Biochemist: The target is a wax ester/triacylglycerol synthase domain-containing protein from Marinobacter, possibly just one domain of it.

Target sequence: MSHEQSHLLLPADSAWLALERPENPMTITVMLRVDGLTAPRLREFLQVYWLAWERFRFMPVQRSPGWWWEQDPVFDLKHHLDVVLDRFSHDELQDWVSARLNQPLPLYRPRWKFWLAPNAEGGAALILRLYHCYADGLSLLGIFD

Starting antibody Fv, numbered sequentially along each chain: VH: QVQLQQSDAELVKPGASVKISCKASGYTLKLPDIHWVKQKPEQGLEWIGYIEPYYGSTKYNEKFKGKATLTADKSSSTAYMQLNSLTSEDSAVYFCKMGTSSYWGQGTTLTVSS VL: DIVMTQSQKFMSTSLGNRVSVTCKASQNVYKILAWFQQKPGQSPKTLIYSASSRLSGVPDRFTGSGSGTDFTLTINNVQSEDLAEYFCQQSYRYPSTFGGGTKLEIK

A model of the two together, with the target as the first chain:
């Protein structure tokens, strides 16, 4: 049944998944300065634009033969966005992000997540982590605010 | 702020082909997944399919395979739907929409008449 | 294909009332269901995604509920601008399918 809602990853994308290890997940981390961005506005952006790419409601799973995109049947945006209210200095924010560079995202949902740090030094910061198999999705996005 | 602008209404003869465009505008620089929907009076809405720009792939409702061909030009943020071998049953309003989310194009009325 | 059934094709109500539009799926679609409003002569407008999540700009008098096979769009305090057709759409399995629609009329 759910197999009909899936399709094979491109060979290049599945190669990234095959290289992944628990101690070195194949993720991309992007940090952006986003002055004036609020959590409600970010939720609207995610609802309207980010999730227009259906892949962001899908998760990569290993099935014979190879890797498949399968839809998260219980998708909920609340699991993909956190607000971090800490007052980060520039160095503290970089340390915070660095500590998460190798942490795997949960395997049981789409492997991307946003964090908004509205109180960071120099203005609000937006952190995005996503697995490499979504990577062309990131290069295809002109995210401006 | 994101808008989908579709091409103008078409009046065509049976047997012809038509290509309907759907251009994303606003601050959107990349074309997201674009779905196409057919609406006839009294018959409601039918999902035709979508195009996924990352993979360049398409998914079609089996009912529309051979009838519709979906393409996209990422450099112009425009998706296209070509309808072939038109009959009066193809007369409808056709919408594009961004993924399964909120924005629909304004619709393109297609009239197939001899 | 998953058949989406809206058993009431027409509903009539008065201003200020509460109405509920129902949608039933022939198979489990979990929470992968959207609700749309289409006013006469206009494009559809998405109200609800993921069964209960309201899009920005949609009045809070519109609420969605349900999961699995049974879904409800509730309109509280009906306003004159709510005169429209309402339909559901599942996107859990391809082909994505729509309900037949429910036309809301104001007495």
């Amino acid at each position: 049944m759910s197999h009909e809602q899936s399709h094979l990853l491109l060979p290049a994308d599945s190669a990234w998944l095959a290289l992944e290890r628990p101690e070195n997940p194949m993720t991309i981390t992007v940090m952006l300065r986003v002055d004036g961005l609020t959590a409600p506005r970010l939720r609207e952006f995610l609802q309207v634009y980010w999730l227009a790419w259906e892949r962001f409601r899908f998760m990569p799973v290993q099935r014979s033969p190879g890797w498949w995109w399968e839809q998260d049947p219980v998708f909920d945006l609340k699991h993909h966005l956190d607000v971090v209210l800490d007052r980060f200095s520039h160095d503290e924010l970089q340390d915070w992000v660095s500590a998460r560079l190798n942490q795997p995202l949960p395997l049981y949902r789409p492997r991307w997540k946003f964090w908004l740090a509205p109180n960071a030094e120099g203005g609000a910061a937006l952190i995005l982590r996503l697995y490499h198999c979504y990577a062309d999705g990131l290069s295809l996005l002109g995210i401006f605010d | 702020q994101v808008q989908l602008q579709q091409s103008d209404a078409e009046l065509v003869k049976p047997g012809a082909s038509v290509k309907i465009s759907c251009k994303a505008s606003g601050y959107t620089l990349k074309l997201p997944d674009i779905h196409w929907v057919k609406q006839k009076p009294e018959q409601g809405l039918e999902w035709i399919g979508y195009i996924e720009p990352y993979y360049g792939s398409t998914k079609y409702n089996e009912k529309f395979k051979g009838k519709a061909t979906l393409t996209a030009d990422k450099s112009s943020s425009t998706a296209y739907m070509q309808l072939n071998s038109l009959t009066s049953e193809d007369s409808a309003v056709y919408f594009c929409k961004m993924g399964t989310s909120s924005y629909w194009g304004q619709g393109t009325t297609l009239t197939v008449s001899s | 294909d998953i058949v989406m059934t809206q058993s009431q094709k027409f509903m009539s109500t008065s201003l200020g009332n509460r109405v509920s539009v129902t949608c039933k799926a022939s198979q489990n679609v979990y929470k992968i269901l959207a609700w749309f409003q289409q006013k006469p002569g206009q494009s559809p407008k998405t109200l609800i995604y993921s069964a209960s999540s309201r899009l920005s700009g949609v009045p809070d008098r519109f609420t969605g509920s349900g999961s699995g096979t049974d879904f409800t769009l509730t309109i509280n305090n009906v306003q004159s601008e709510d005169l429209a057709e309402y339909f559901c759409q599942q996107s859990y399995r391809y082909p994505s399918t729509f309900g037949g629609g429910t036309k809301l009329e104001i007495k």

Structural biologist: Every structure and every effect on binding discussed here is a computational prediction, not a measurement.

Biochemist: What does Y to L at light-chain position 30, in CDR-L1, do?

Structural biologist: Predicted affinity decreases. The tyrosine rests against the target's P73, whereas the leucine mutant cannot be placed reliably on the target. Aromatic rings stack well on proline, which may be what leucine lacks. The tyrosine stays.

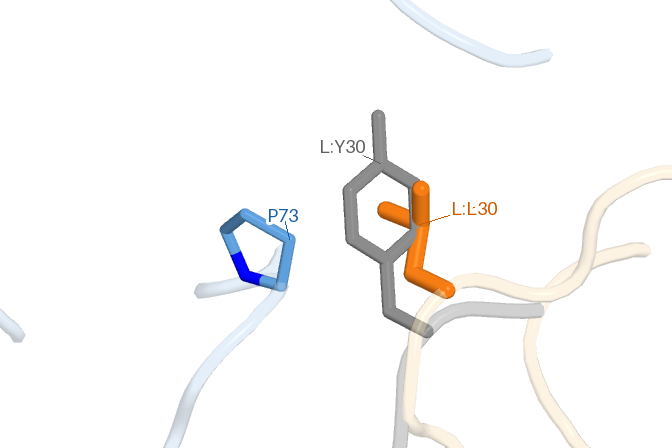
Light-chain Y to L at position 30 beside target P73, with the old side chain gray, the new one orange and target residues blue. Throughout, dashed lines are the polar contacts of just the one model drawn; only those that persist from model to model count as bonds in the text.

Biochemist: How about two heavy-chain mutations, E to D at position 52 in CDR-H2 and S to A at position 101 in CDR-H3?

Structural biologist: Predicted affinity is essentially unchanged. The shorter aspartate keeps the salt bridge to target R55, and alanine gives up only a glancing contact with target Q47. Heavy-chain Y55 gains a hydrogen bond to target R55, while light-chain S56 loses its own to target E44. Neither mutation is kept.

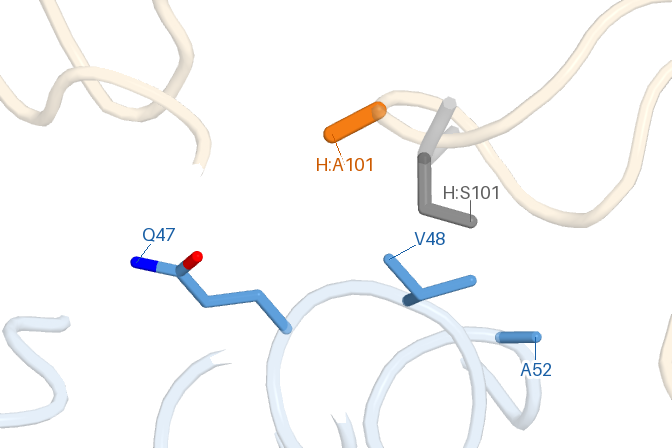
Heavy-chain S to A at position 101, with target Q47, V48 and A52.

Biochemist: And in the light chain, S to P at position 56 in CDR-L2 with S to Y at position 91 in CDR-L3?

Structural biologist: This mutant is neither a better nor a poorer predicted binder. Proline still touches target E44 but cannot donate serine's hydrogen bond. At 91, a faint contact with target Q71 gives way to tyrosine lying against target R57. The effects may cancel, and the starting design stands.

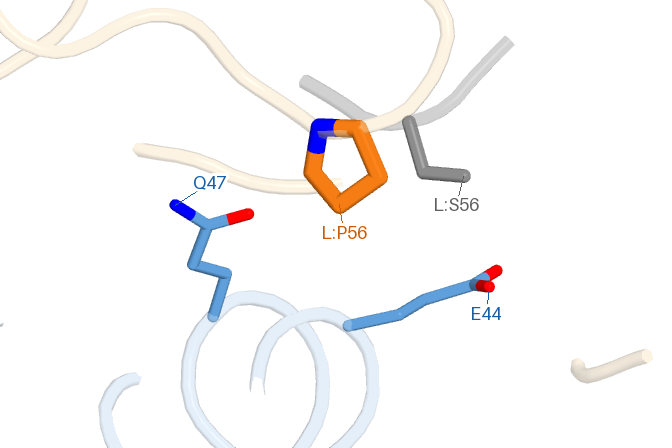
Light-chain S to P at position 56, with target E44 and Q47.

Biochemist: What about R to G at light-chain position 54, in CDR-L2?

Structural biologist: Predicted affinity stays about level. Arginine only grazes target Q47, and glycine hydrogen-bonds to that residue through its backbone, while light-chain S56 loses its bond to target E44. The long side chain seems to contribute little, but the mutation is not adopted.

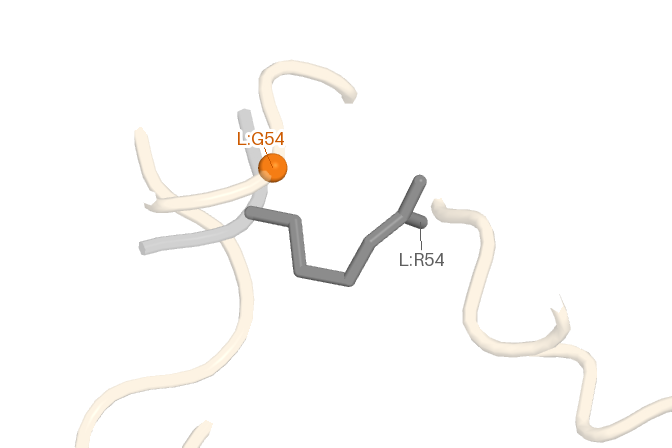
Light-chain R to G at position 54, with no target residue near enough to draw.

Biochemist: What happens with D to S at heavy-chain position 33, in CDR-H1?

Structural biologist: That gives a better predicted binder. Aspartate touches target W53 and hydrogen-bonds to the backbone of target E54. Serine keeps that bond, nestles against E54 and adds a backbone-to-backbone bond with target A52. Heavy-chain Y50 also comes to touch E54. Removing a negative charge beside a glutamate probably lets the loop settle closer. This becomes the best design so far.

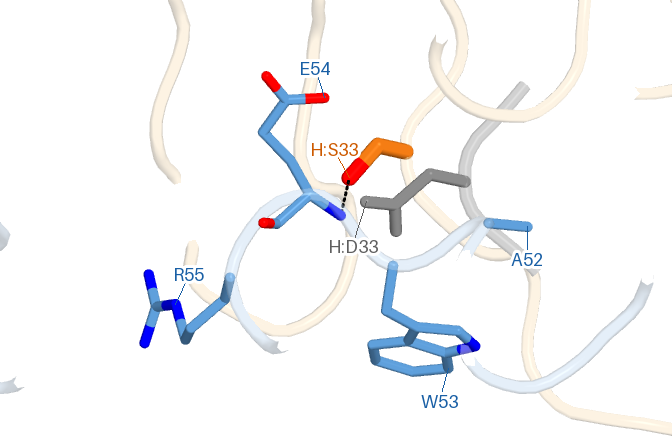
Heavy-chain D to S at position 33, with target A52, W53, E54 and R55.

Biochemist: Suppose we add two heavy-chain mutations, L to H at position 31 in CDR-H1 and Y to D at position 55 in CDR-H2?

Structural biologist: Predicted affinity decreases. Histidine, like leucine, merely brushes target W53. Aspartate forms a salt bridge with target R55, but gives up tyrosine's broad contact with target W53, R55 and D136. Heavy-chain K30 and P32 also slip off W53. The salt bridge apparently cannot offset these losses, though neither mutation alone can be blamed. Both are dropped.

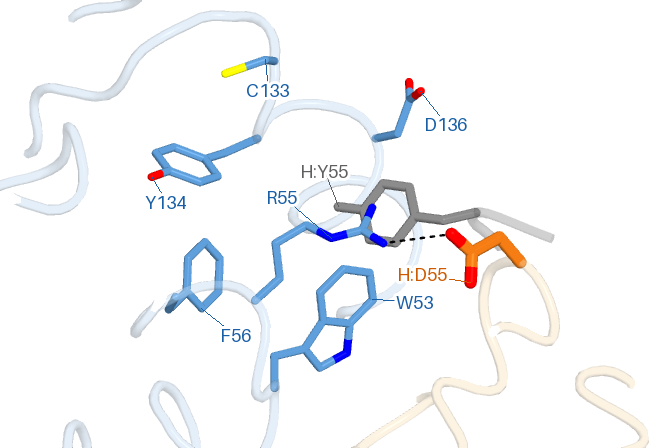
Heavy-chain Y to D at position 55, with target residues including W53, R55 and D136.

Biochemist: And L to G at heavy-chain position 31, alone?

Structural biologist: It is a poorer predicted binder than the best design so far. Either residue makes only marginal contact with target W53, yet with glycine, heavy-chain K30 and Y54 leave W53 and heavy-chain S33 sits less snugly on target E54. Histidine also came with losses around W53, so leucine may support the loop's shape. It stays.

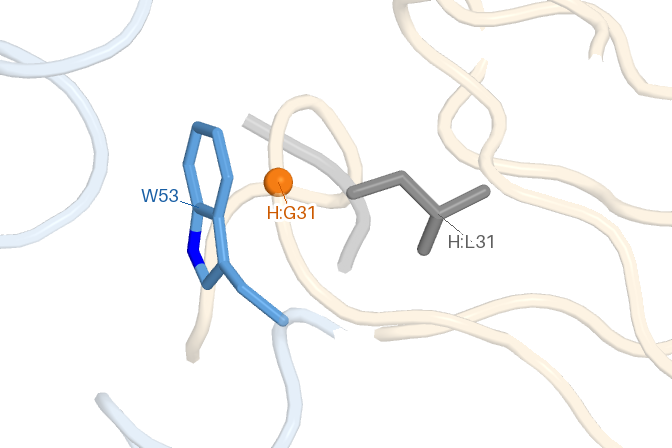
Heavy-chain L to G at position 31, overlaid in one pose with target W53.

Biochemist: What of its neighbor, P to M at heavy-chain position 32?

Structural biologist: Here predicted affinity decreases. Proline fits against target A52 and W53, which methionine only skims. Heavy-chain L31 moves onto target W53 and S139, but heavy-chain K30 and Y54 lose their contact with W53. A compact, rigid ring probably suits this spot better than a long, flexible chain, so proline remains.

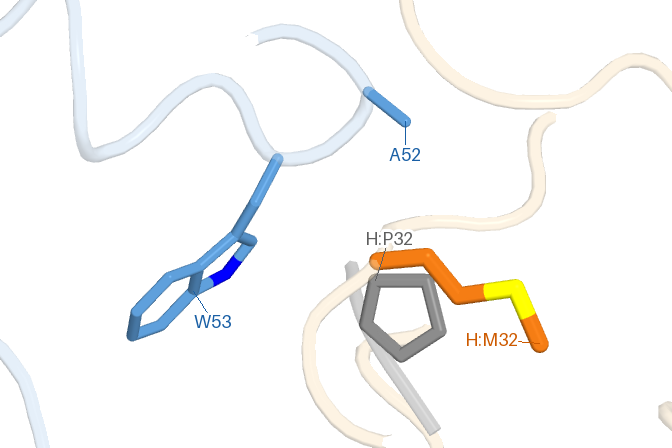
Heavy-chain P to M at position 32, with target A52 and W53.

Biochemist: How does S to F at heavy-chain position 33 fare with K to F at light-chain position 31, in CDR-L1?

Structural biologist: The mutant is a far poorer predicted binder. Serine hydrogen-bonds to the backbone at target A52 and E54, while the lysine hardly reaches target P73. No trustworthy complex emerges with the phenylalanines. Crowding at 33 is plausible, but the two effects cannot be separated, and both mutations are discarded.

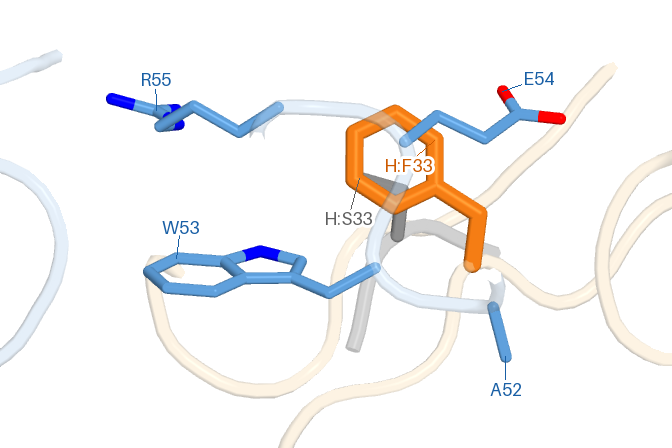
Heavy-chain S to F at position 33, with target A52, W53, E54 and R55.

Biochemist: Take P to H at heavy-chain position 32, together with Y to R at heavy-chain position 103 in CDR-H3.

Structural biologist: Predicted affinity decreases sharply. Proline sits against target A52 and W53, and tyrosine against target V48, but the mutant's binding position is uncertain. Larger or charged polar groups may suit these largely nonpolar surfaces badly, and either mutation could be responsible. Neither is retained.

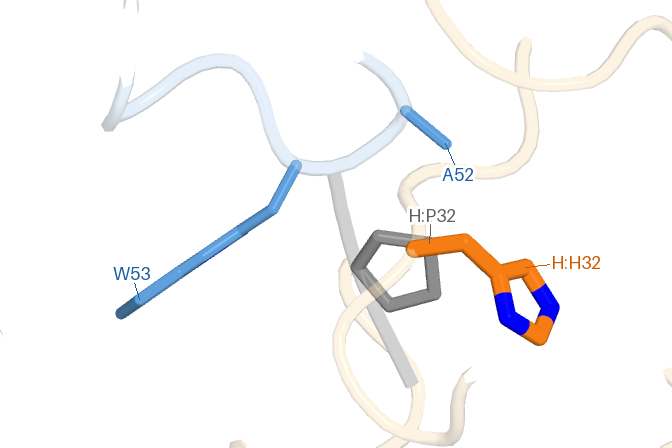
Heavy-chain P to H at position 32, with target A52 and W53.

Biochemist: What about Y to K at position 27 in CDR-H1 and Y to P at position 50 in CDR-H2, both heavy-chain?

Structural biologist: Together they make a much poorer predicted binder. The tyrosines lean on target Y49 and E54 respectively, and the mutant has no dependable placement. Lysine removes an aromatic contact, and proline could distort the strand leading into CDR-H2, but those are guesses. Both are set aside.

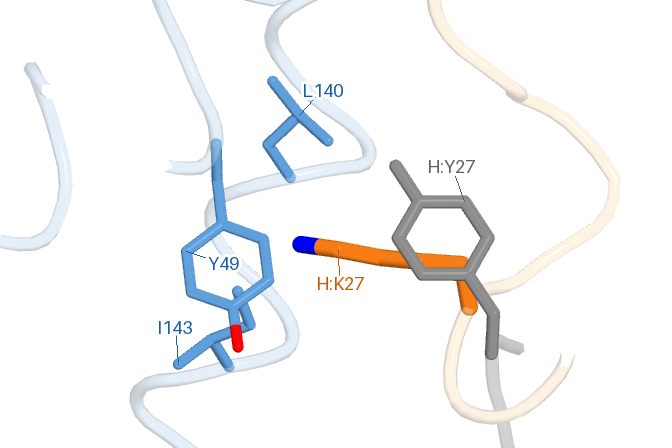
Heavy-chain Y to K at position 27, overlaid on the earlier pose with target Y49, L140 and I143.

Biochemist: And P to K at heavy-chain position 32, by itself?

Structural biologist: There is a large decrease in predicted affinity. Proline's fit against target A52 and W53 gives way to a complex too uncertain to interpret. As with methionine, the loop loses rigidity and gains length in its side chain, and here a charge also meets a nonpolar patch, which may explain the greater cost. Proline is kept.

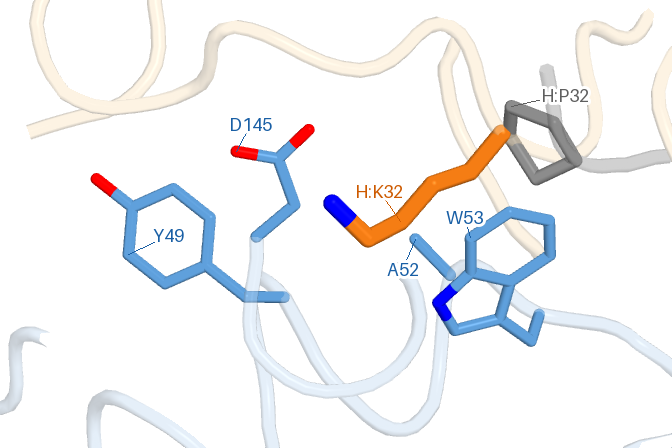
Heavy-chain P to K at position 32, with target Y49, A52, W53 and D145.

Biochemist: What comes of Y to V at heavy-chain position 103 with Y to I at light-chain position 94, in CDR-L3?

Structural biologist: Predicted affinity increases. The local contacts do not explain it: valine has less contact with target V48, and isoleucine loses tyrosine's hydrogen bond to target E54 and contact with target F58. Heavy-chain E52 also loses its salt bridge to target R55.

The gains lie in CDR-L1. Light-chain K31 forms a backbone-to-backbone bond with target P73 and touches target V74, while light-chain I32 meets target Q71. Smaller side chains may let the antibody reseat, though neither mutation can be credited alone. Both enter the best design so far.

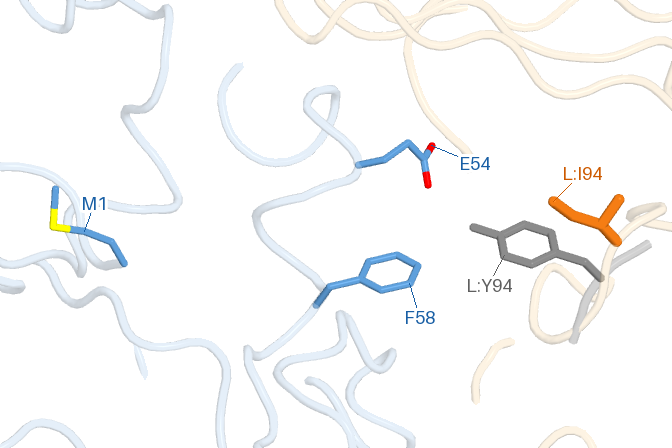
Light-chain Y to I at position 94, with target M1, E54 and F58.

Biochemist: On that background, what about P to F at position 32 and Y to E at position 55, both heavy-chain?

Structural biologist: Predicted affinity decreases steeply. In the best design so far, proline contacts target Y49, A52 and W53, while tyrosine covers target W53 and R55 and hydrogen-bonds to the backbone of target Y134. The mutant yields no credible complex, perhaps because both mutations disturb the fit around W53. Neither goes forward.

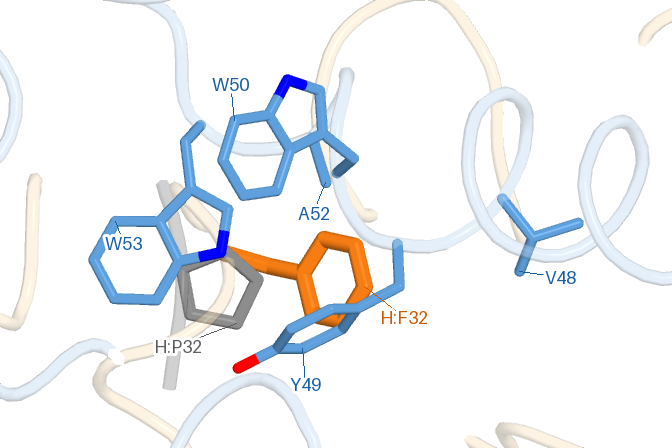
Heavy-chain P to F at position 32, overlaid on the earlier pose with target V48, Y49, W50, A52 and W53.

Biochemist: And Y to D at heavy-chain position 55 with I to F at light-chain position 32, in CDR-L1?

Structural biologist: This is a far poorer predicted binder. The tyrosine's contacts are again at stake, along with isoleucine's fit against target Q71 and P73, and the new arrangement cannot be determined. Every mutant with an acid at 55 fares worse, but each carries another mutation, so the case is only suggestive. Both are left out.

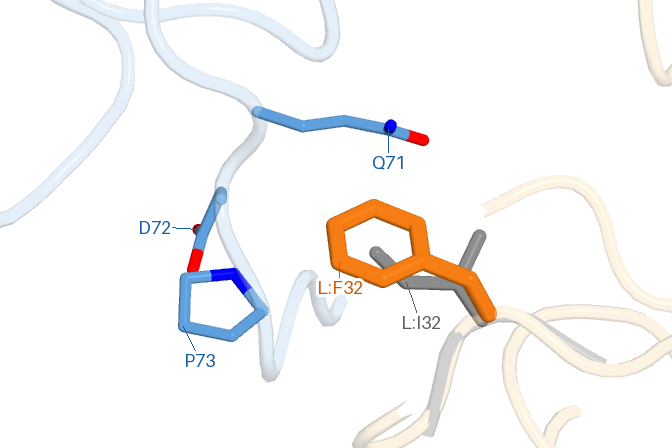
Light-chain I to F at position 32, overlaid on the earlier pose with target Q71, D72 and P73.

Biochemist: How about Y to K at heavy-chain position 50 and L to M at light-chain position 55, in CDR-L2?

Structural biologist: The result is a better predicted binder. Tyrosine 50 no longer has a consistent target contact, whereas lysine forms a salt bridge with target E54. Methionine lies against target Q47 just as leucine does. Heavy-chain S33 shifts a hydrogen bond from E54's backbone to its side chain, and light-chain S50 replaces heavy-chain T100 in bonding to target R57. The salt bridge is the likeliest cause, though it is not isolated, and heavy-chain E52 now sits near E54's like charge. Both mutations are kept.

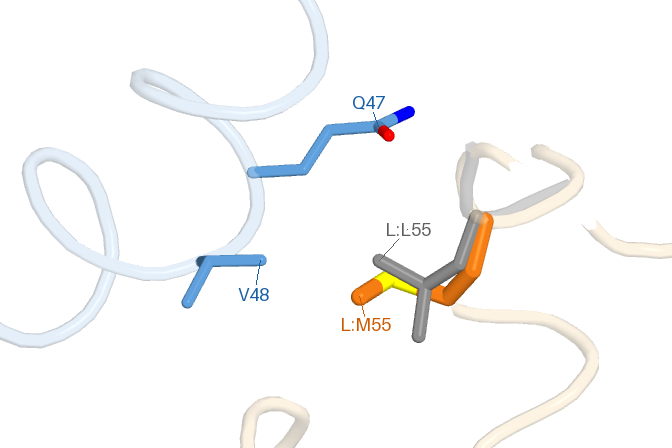
Light-chain L to M at position 55, overlaid in one pose with target Q47 and V48.

Biochemist: Which design is best overall?

Structural biologist: That one, a far better predicted binder than the start, with a confidently modelled interface. It has heavy-chain S33, K50 and V103, and light-chain M55 and I94.

Its sequence is: VH: QVQLQQSDAELVKPGASVKISCKASGYTLKLPSIHWVKQKPEQGLEWIGKIEPYYGSTKYNEKFKGKATLTADKSSSTAYMQLNSLTSEDSAVYFCKMGTSSVWGQGTTLTVSS VL: DIVMTQSQKFMSTSLGNRVSVTCKASQNVYKILAWFQQKPGQSPKTLIYSASSRMSGVPDRFTGSGSGTDFTLTINNVQSEDLAEYFCQQSYRIPSTFGGGTKLEIK

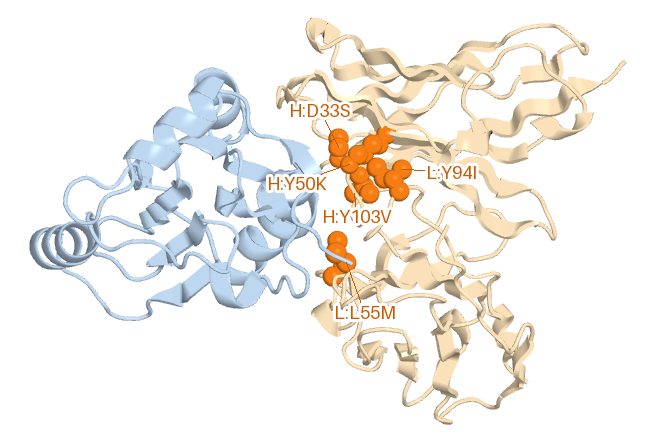
The whole final complex, with the target pale blue, the binder pale orange and side chains that differ from the start as orange spheres.

Biochemist: So what does this target want from a binder?

Structural biologist: The predictions favor a close fit to target Y49, A52 and W53. Heavy-chain K30 and a rigid P32 provide it, with L31 probably supporting the loop and heavy-chain tyrosines 54 and 55 covering target W53 and R55. Around target E54, they favor a small, neutral hydrogen-bonding residue at heavy-chain 33 and, more tentatively, a positive charge at heavy-chain 50.

On the light chain, aromatic Y30, the K31 backbone and aliphatic I32 meet the target's Q71 to V74 stretch, while Y49 and CDR-L2 engage target Q47. Heavy-chain 103 and light-chain 94 accept smaller hydrophobic residues, at least together.

The predictions argue against replacing heavy-chain L31, P32 or light-chain Y30, and against an acid at heavy-chain 33. With less certainty, they also disfavor bulk at 33 and trading heavy-chain Y55 for an acid, even one that can form a salt bridge.